The surface that the nanobody covers at the outset is a stretch of loops and short strands in the N-terminal half of a peptidase S74 domain-containing protein from Aeromonas. Small and nonpolar side chains lie there among aspartates and arginines.

Target sequence: MKTLPKDIKMANFFALPLARSMDGAIGDVVDRNGVSVFYVQDSKNFLGKTGAEKVELRNQYAEAAAIAVNAYDDMSARIEQLTAEIAELKAKLAEKQ

Starting nanobody: QVQLQESGGGLVQPGGSLRLSCAASGDLSGLIKMGWYRQAPGHQRELVAVKFSVGLTYYTESVKGRFTISRDNARKMVYLQMNSLKPEDTAVYYCNALISRRRGGRYDRYHYWGQGTQVTVSS

Structure prediction before any mutation:
């Protein structure tokens, strides 16, 4: 099992939150200042899909990516908190032996 | 063309409240976000709060829990409710809109700014 990187914070890389632009620019994601930070481009995973289906998928992927980036720091902090609580409880249990 | 006009600024004691209003006029199609920036003497303009068209909001850390941004789409208004005001909140507050326009096969994005409204928090 791999541990999470302890030093990575999305707030250090992005001006959070990220949001889908909603302006017809396909797959585009903007930060809190409205600056484009990345976009989802066409992919081999879309082979055989219509143009309309590709547009929808690219926008869905952009939304999913924005959600994941926005949640990362809070989830990482919660995991760290719970890990510390588990360690504390284990130590207390060992003392009661 | 988009025009923004702020109102609601003034002088208030620490701990007080103010509600800023921003009236937008013109074509708001393509709106990506609207929000509030502020600039204090000797400081750069800073983002205070933003509301994206997707519904997400953001507040700079120093105002979280005290300020609330809201929008009335029908009246083309955006508001900033400012509670528990501190002397550090003293600044000119600017309304901002980021609007996308289609130009052929591409989208150009433009910031529109109001003229600002002064908020002064002093005893």
């Amino acid at each position: 099992m791999k541990t999470l990187p302890k030093d990575i914070k999305m707030a250090n890389f992005f001006a959070l939150p990220l949001a889908r632009s909603m302006d017809g620019a396909i797959g585009d994601v903007v930060d809190r200042n409205g600056v484009s930070v990345f976009y989802v481009q066409d992919s081999k995973n879309f082979l055989g899909k219509t143009g309309a289906e590709k547009v929808e998928l690219r926008n869905q992927y952009a939304e999913a990516a924005a959600i994941a980036v926005n949640a990362y720091d809070d989830m990482s902090a919660r995991i760290e908190q719970l890990t510390a609580e588990i360690a504390e409880l284990k130590a207390k249990l060992a003392e009661k032996q | 063309q988009v025009q923004l006009q702020e109102s609601g600024g003034g002088l208030v004691q620490p701990g007080g409240s103010l509600r800023l209003s921003c009236a937008a006029s013109g074509d708001l199609s393509g709106l990506i976000k609207m929000g509030w920036y502020r600039q204090a003497p000797g400081h750069q303009r800073e983002l205070v709060a933003v509301k994206f068209s997707v519904g997400l909001t953001y507040y700079t850390e120093s105002v979280k829990g005290r300020f609330t941004i809201s929008r009335d789409n029908a009246r083309k208004m955006v508001y900033l409710q400012m509670n528990s005001l501190k002397p550090e909140d003293t600044a000119v507050y600017y309304c901002n809109a980021l609007i996308s326009r289609r130009r052929g096969g591409r989208y150009d994005r433009y910031h529109y700014w109001g003229q600002g409204t002064q908020v002064t928090v002093s005893s």

All structures here are computed, and each change in binding is a model's prediction about the interface, not a measurement. Numbering runs sequentially along each chain and follows no antibody scheme. Each variant is made from the parent, the best design so far, and is compared with it.

In the starting design, the binder's CDR2 lies across the target's P17, A19, R20, M22, D31 and R32. CDR1 touches target D23 and N33, while CDR3 covers target D23 to A25, D28 and G34.

V54A+Y58R, both in CDR2, ranks far worse. In the parent, V54 rests on target R20 and M22, and Y58 lies against P17 and hydrogen-bonds to R32. The variant cannot be placed on the target with confidence. An arginine beside target R32 may be repelled, but the smaller side chain at 54 could also contribute.

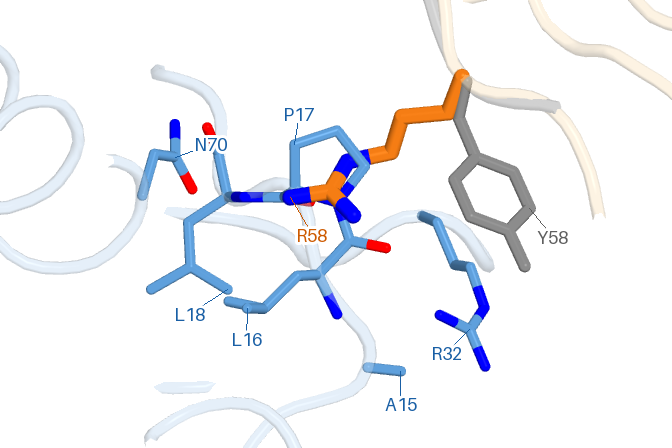
Y58R on the parent's pose near target L16, P17 and R32, with the old side chain in gray, the new one in orange and target residues in blue. Dashes in these pictures mark polar contacts in a single prediction; only those that persist from model to model count as bonds in the text.

V54N alone improves predicted binding and becomes the parent. The asparagine keeps the valine's contact with target M22 and gives up the one with R20. A polar side chain may suit this partly charged surroundings better, though no new contact accounts for the gain.

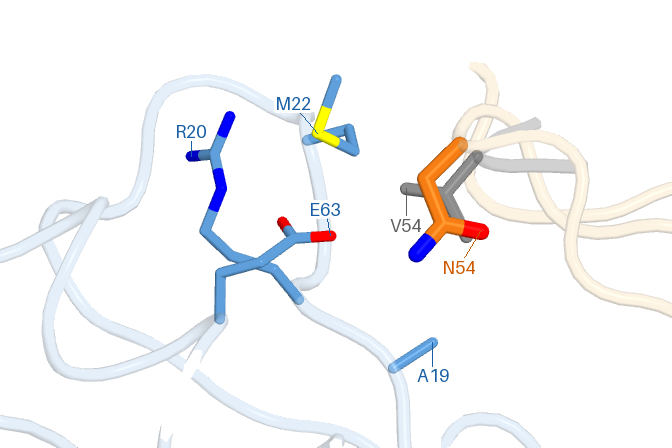
V54N with target A19, R20, M22 and E63.

With F52L+L56E in CDR2, predicted binding falls sharply. The parent's F52 spans target A19, D31 and R32, while L56 only grazes P17, L18, A19 and N70. No reliable pose emerges for the variant. Losing the ring and placing a charge beside a mostly nonpolar loop are both plausible costs.

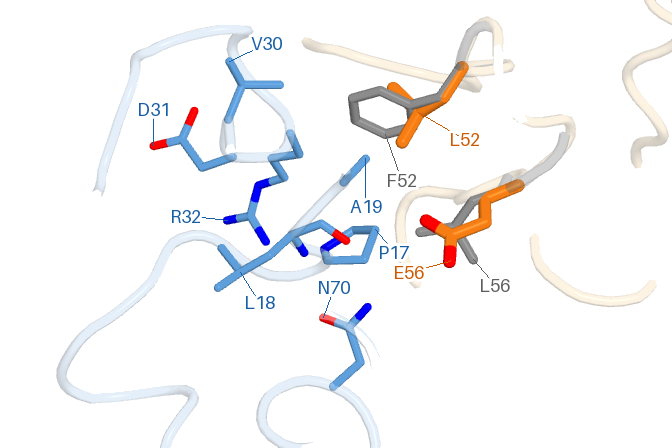
F52L+L56E on the parent's pose, among target P17, L18, A19, D31 and R32.

K33W+F52L, pairing CDR1 with CDR2, ranks better and is carried forward. Binder K33 lay against target N33 and G34, whereas the tryptophan covers P17, A19 and R32, and L52 keeps only A19. The indole appears to take over much of the surface that F52 held, so the two replacements may work as a pair.

The pose also shifts. Binder N54 now hydrogen-bonds to E63 and L56 meets I67, both in a target helix, and Y58 moves from target R32 toward L16. Binder I32 and L47 lose their contacts with target D23 and R32, respectively.

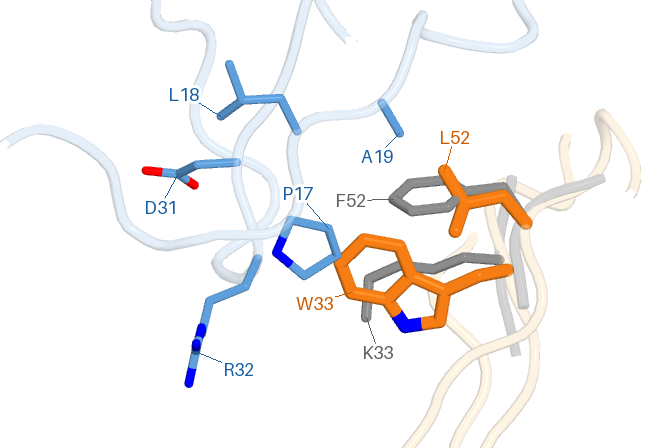
K33W+F52L beside target P17, A19, D31 and R32, with the old binder laid onto the new pose.

S100E in CDR3 leaves predicted binding about the same, so the serine stays. It hydrogen-bonds to target D23, while the longer glutamate bonds to S21 and the backbone of M22. Binder R109 gains a bond to target S36 but loses its salt bridge with D23, and L98 leaves target G34. The gains and losses seem to cancel.

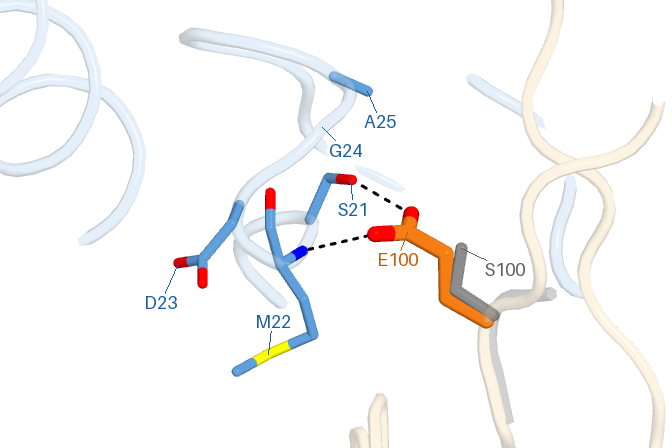
S100E with target S21, M22 and D23.

R109L, also in CDR3, ranks far worse. The arginine forms salt bridges with target D23 and D28, hydrogen-bonds to S21 and lies against V30 and G34. With leucine, the model finds no convincing arrangement of the complex. A purely nonpolar side chain probably leaves the polar groups of this site without a partner.

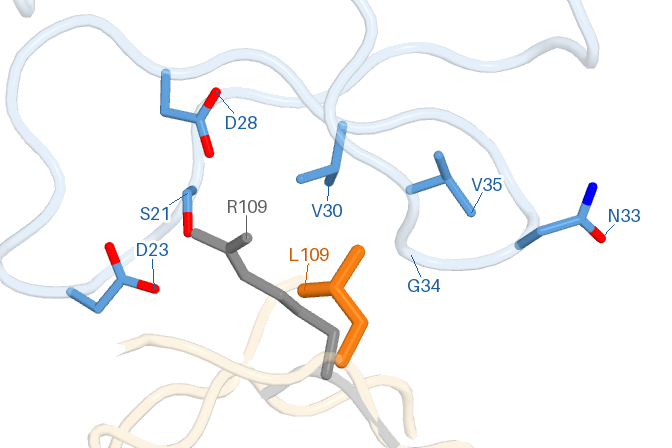
R109L on the parent's pose, facing target S21, D23, D28, V30 and G34.

Predicted binding is greatly reduced by Y58L+Y107V, which replaces one tyrosine in CDR2 and another in CDR3. In the parent, Y58 covers target L16 and P17, and Y107 lies along D23, G24 and A25. The variant's pose is too uncertain to read, and the loss cannot be assigned to either ring.

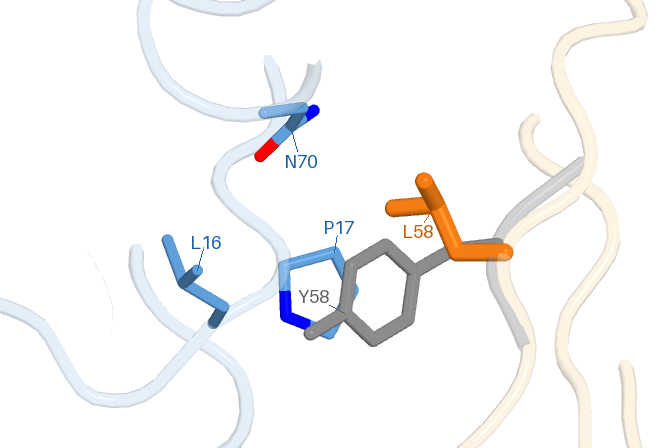
Y58L near target L16, P17 and N70.

Y107F+R109Y ranks level with the parent and is not adopted. F107 covers the same stretch of target, D23 to A25, so the hydroxyl looks dispensable. Y109 forms no salt bridges, but it hydrogen-bonds to target S21 and D28 and still rests on V30 and G34. Elsewhere, binder I32 and L47 gain contacts while L98 and S100 lose theirs. Set beside R109L, this suggests that position 109 needs hydrogen bonding more than a full charge.

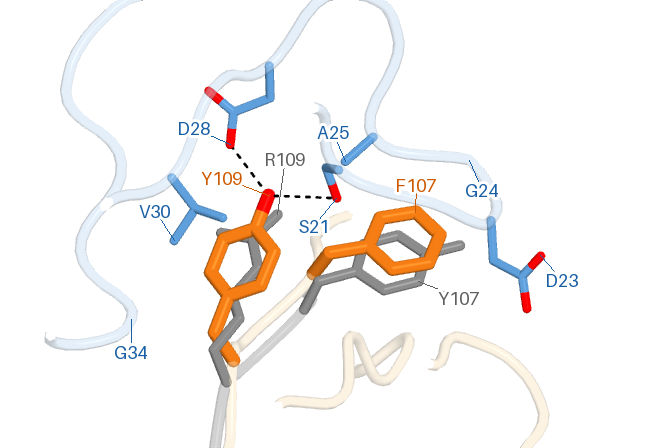
Y107F+R109Y with target S21, D23, G24, A25, D28 and V30.

For G30Y+R109H, in CDR1 and CDR3, predicted binding is again essentially unchanged, and the parent stands. Binder G30 hardly reaches target M22, whereas the tyrosine lies on M22 and D23. H109 loses the salt bridges but keeps the bond to target S21 and the contacts with V30 and G34. Binder S100 trades target D23 for the M22 backbone. A polar ring seems acceptable at 109, although the added tyrosine could be offsetting a cost.

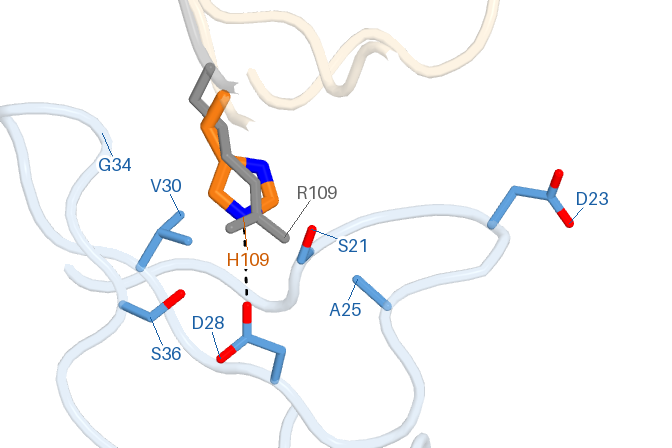
R109H with target S21, D23, D28, V30 and G34.

Y58L+Y107K ranks far below the parent. The rings that covered target L16 and P17 and the D23 to A25 loop are both gone, and no dependable pose results. Lysine might be expected to suit D23, yet the outcome matches the pairing with valine, which casts suspicion on the shared Y58L.

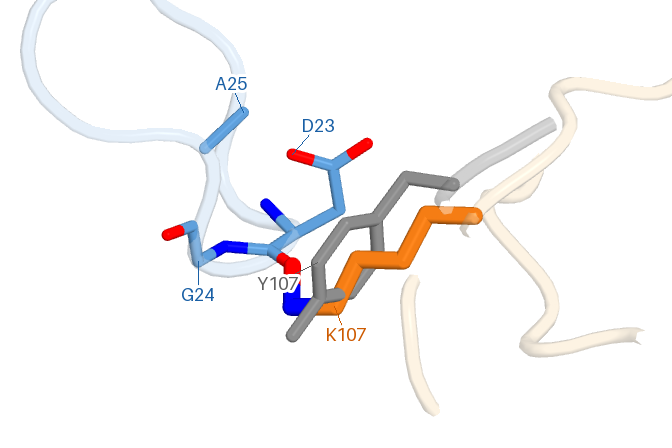
Y107K beside target D23, G24 and A25.

Y58I on its own sharply reduces predicted binding. Without the tyrosine over target L16 and P17, the binder has no well-defined placement. This variant isolates position 58 and indicates that being hydrophobic is not enough there. A branched chain probably cannot match the reach and flat face of the ring.

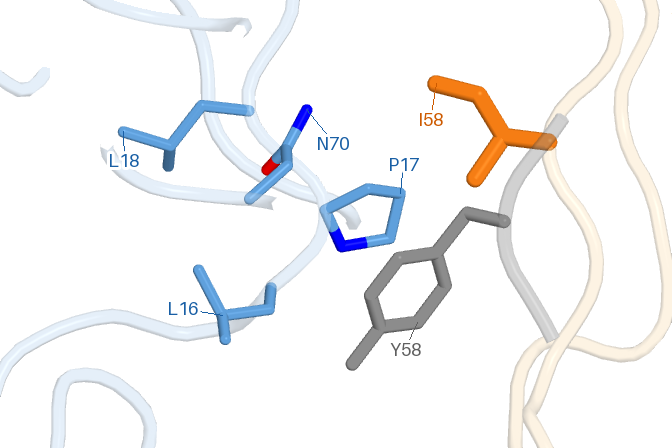
Y58I near target L16, P17 and L18.

Y58T also ranks far worse. The threonine still touches target P17 but no longer reaches L16. Its hydroxyl does not make up for the missing ring, which again points to size and shape.

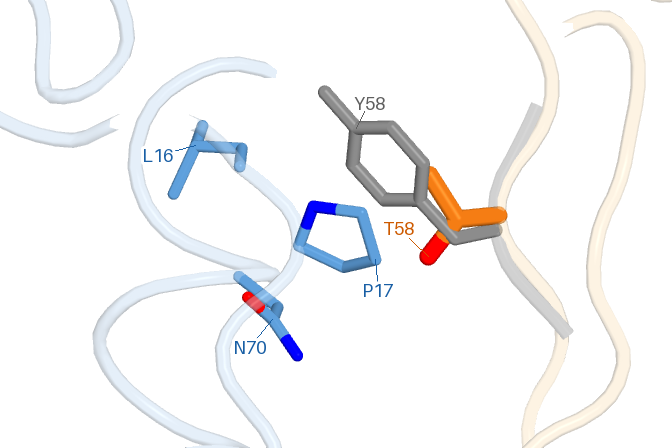
Y58T with target L16, P17 and N70.

N54S+L56A in CDR2 makes no real difference to predicted binding and is set aside. Serine preserves the asparagine's hydrogen bond to target E63. Alanine loses the leucine's contact with I67 and finds no lasting substitute, and binder R109 lets go of target S21. The I67 contact thus seems to add little, and either small polar residue can serve E63.

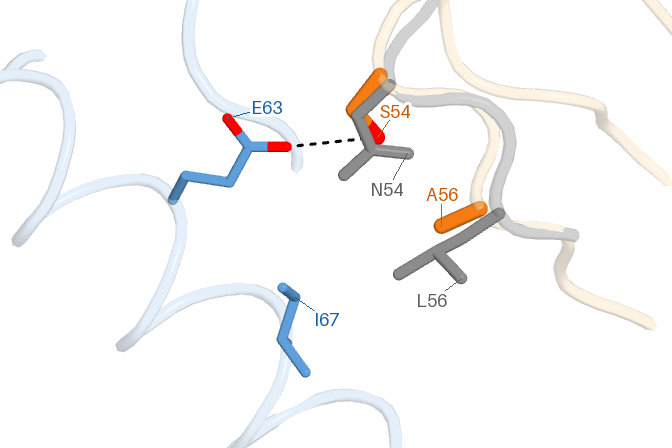
N54S+L56A facing target E63 and I67.

L52F+N54A ranks worse. The restored phenylalanine spreads from target A19 onto P17, D31 and R32, while binder W33 loses its hold on P17, A19 and R32. A54 cannot hydrogen-bond to target E63 and only brushes A19, R20 and M22. The pose shifts, bringing binder L56 back to target A19 and Y58 back to R32. The rings at 33 and 52 appear to compete for one patch, though the lost bond to E63 may matter too.

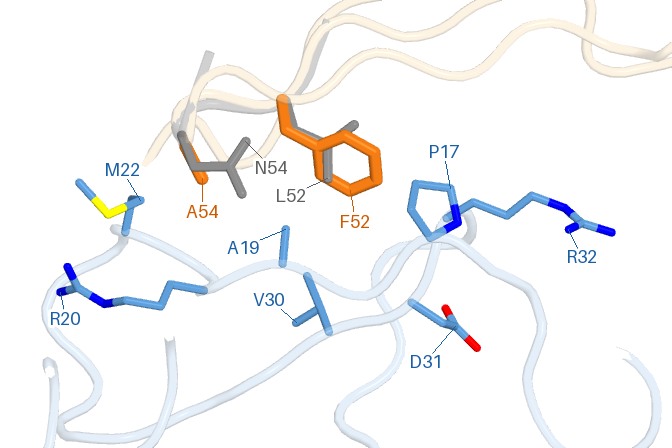
L52F+N54A among target P17, A19, M22, D31 and R32, with the old binder laid onto the new pose.

Predicted binding is reduced with Y58H+H111R, in CDR2 and CDR3. H58 still lies on target L16 and P17. Binder H111 bonded to the backbone of target R32, and the arginine bonds to target N33 instead. Despite some new contacts elsewhere, binder W33, L52 and S53 lose target P17, A19 and M22, respectively. The drop is milder than with isoleucine or threonine at 58, consistent with a ring being useful there, but either replacement could cause it.

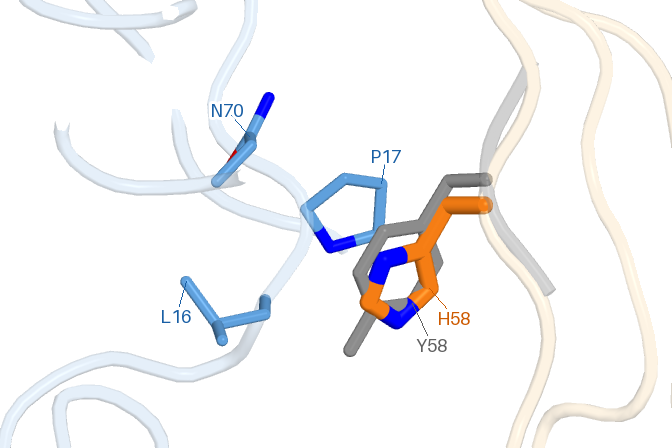
Y58H with target L16, P17 and N70.

L98F+Y107S in CDR3 ranks better and becomes the parent. L98 touched only target G34, whereas the phenylalanine extends across V30, R32 and G34. S107 exchanges the tyrosine's broad contact for a hydrogen bond to target D23, and binder R102 settles on D23 and A25. R109 gives up target S21, D23 and V30 but bonds to the G34 backbone. Fuller packing at 98 is a plausible source of the gain, although the serine may contribute by making room for R102.

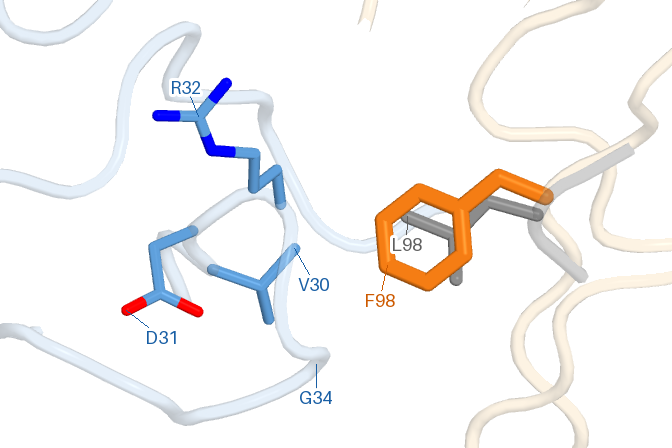
L98F against target V30, D31, R32 and G34.

F98I brings a large fall in predicted binding. The isoleucine leaves target V30, R32 and G34 and touches only N33, and binder H111 loses its bond to the R32 backbone. New contacts from binder I32, W33 and V50 do not compensate. This isolates the value of phenylalanine over isoleucine in this parent. Since leucine served earlier, the branching near isoleucine's backbone may be part of the problem.

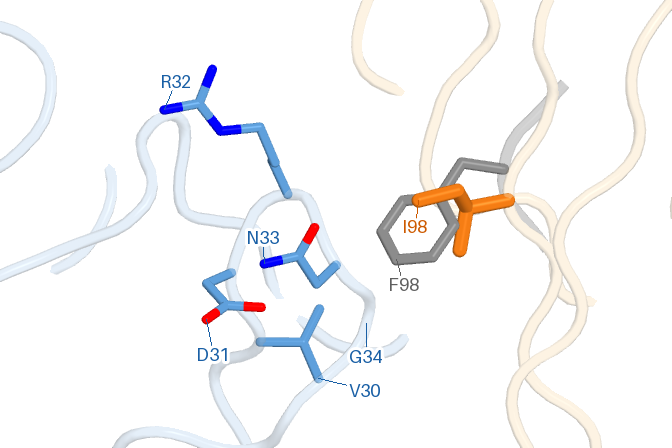
F98I with target V30, R32, N33 and G34.

The best design overall carries K33W+F52L+V54N+L98F+Y107S. It ranks far better than the start, and its predicted interface is moderately confident.

Final nanobody: QVQLQESGGGLVQPGGSLRLSCAASGDLSGLIWMGWYRQAPGHQRELVAVKLSNGLTYYTESVKGRFTISRDNARKMVYLQMNSLKPEDTAVYYCNAFISRRRGGRSDRYHYWGQGTQVTVSS

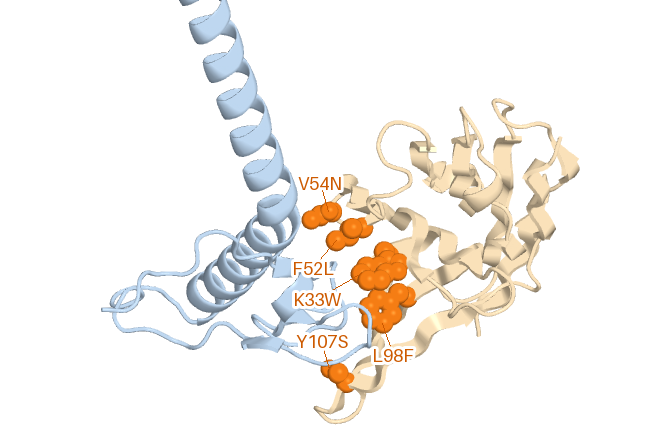
The final complex, with the target in pale blue, the binder in pale orange and the side chains that differ from the start as orange spheres.

The predictions favor a binder that lays aromatic rings on the target's loops. Binder Y58 covers target L16 and P17, W33 covers P17, A19 and R32, and F98 covers V30, R32 and G34. The evidence is most direct at 58 and 98, where single replacements by smaller, branched side chains rank far worse. Beside W33, leucine at 52 appears to fit better than another ring.

Around these rings, the modelled interface favors hydrogen-bonding side chains. Asparagine or serine at binder 54 serves target E63, and serines at 100 and 107 serve D23. Arginine at 109 pairs with target D28, and tyrosine or histidine holds level there in the combinations tried. Positions 56 and 100 look more forgiving, although glutamate at 56 remains suspect. The changes to avoid are removing the ring at 58, placing isoleucine at 98, putting a purely nonpolar residue such as leucine at 109 and, less certainly, crowding W33 with phenylalanine at 52.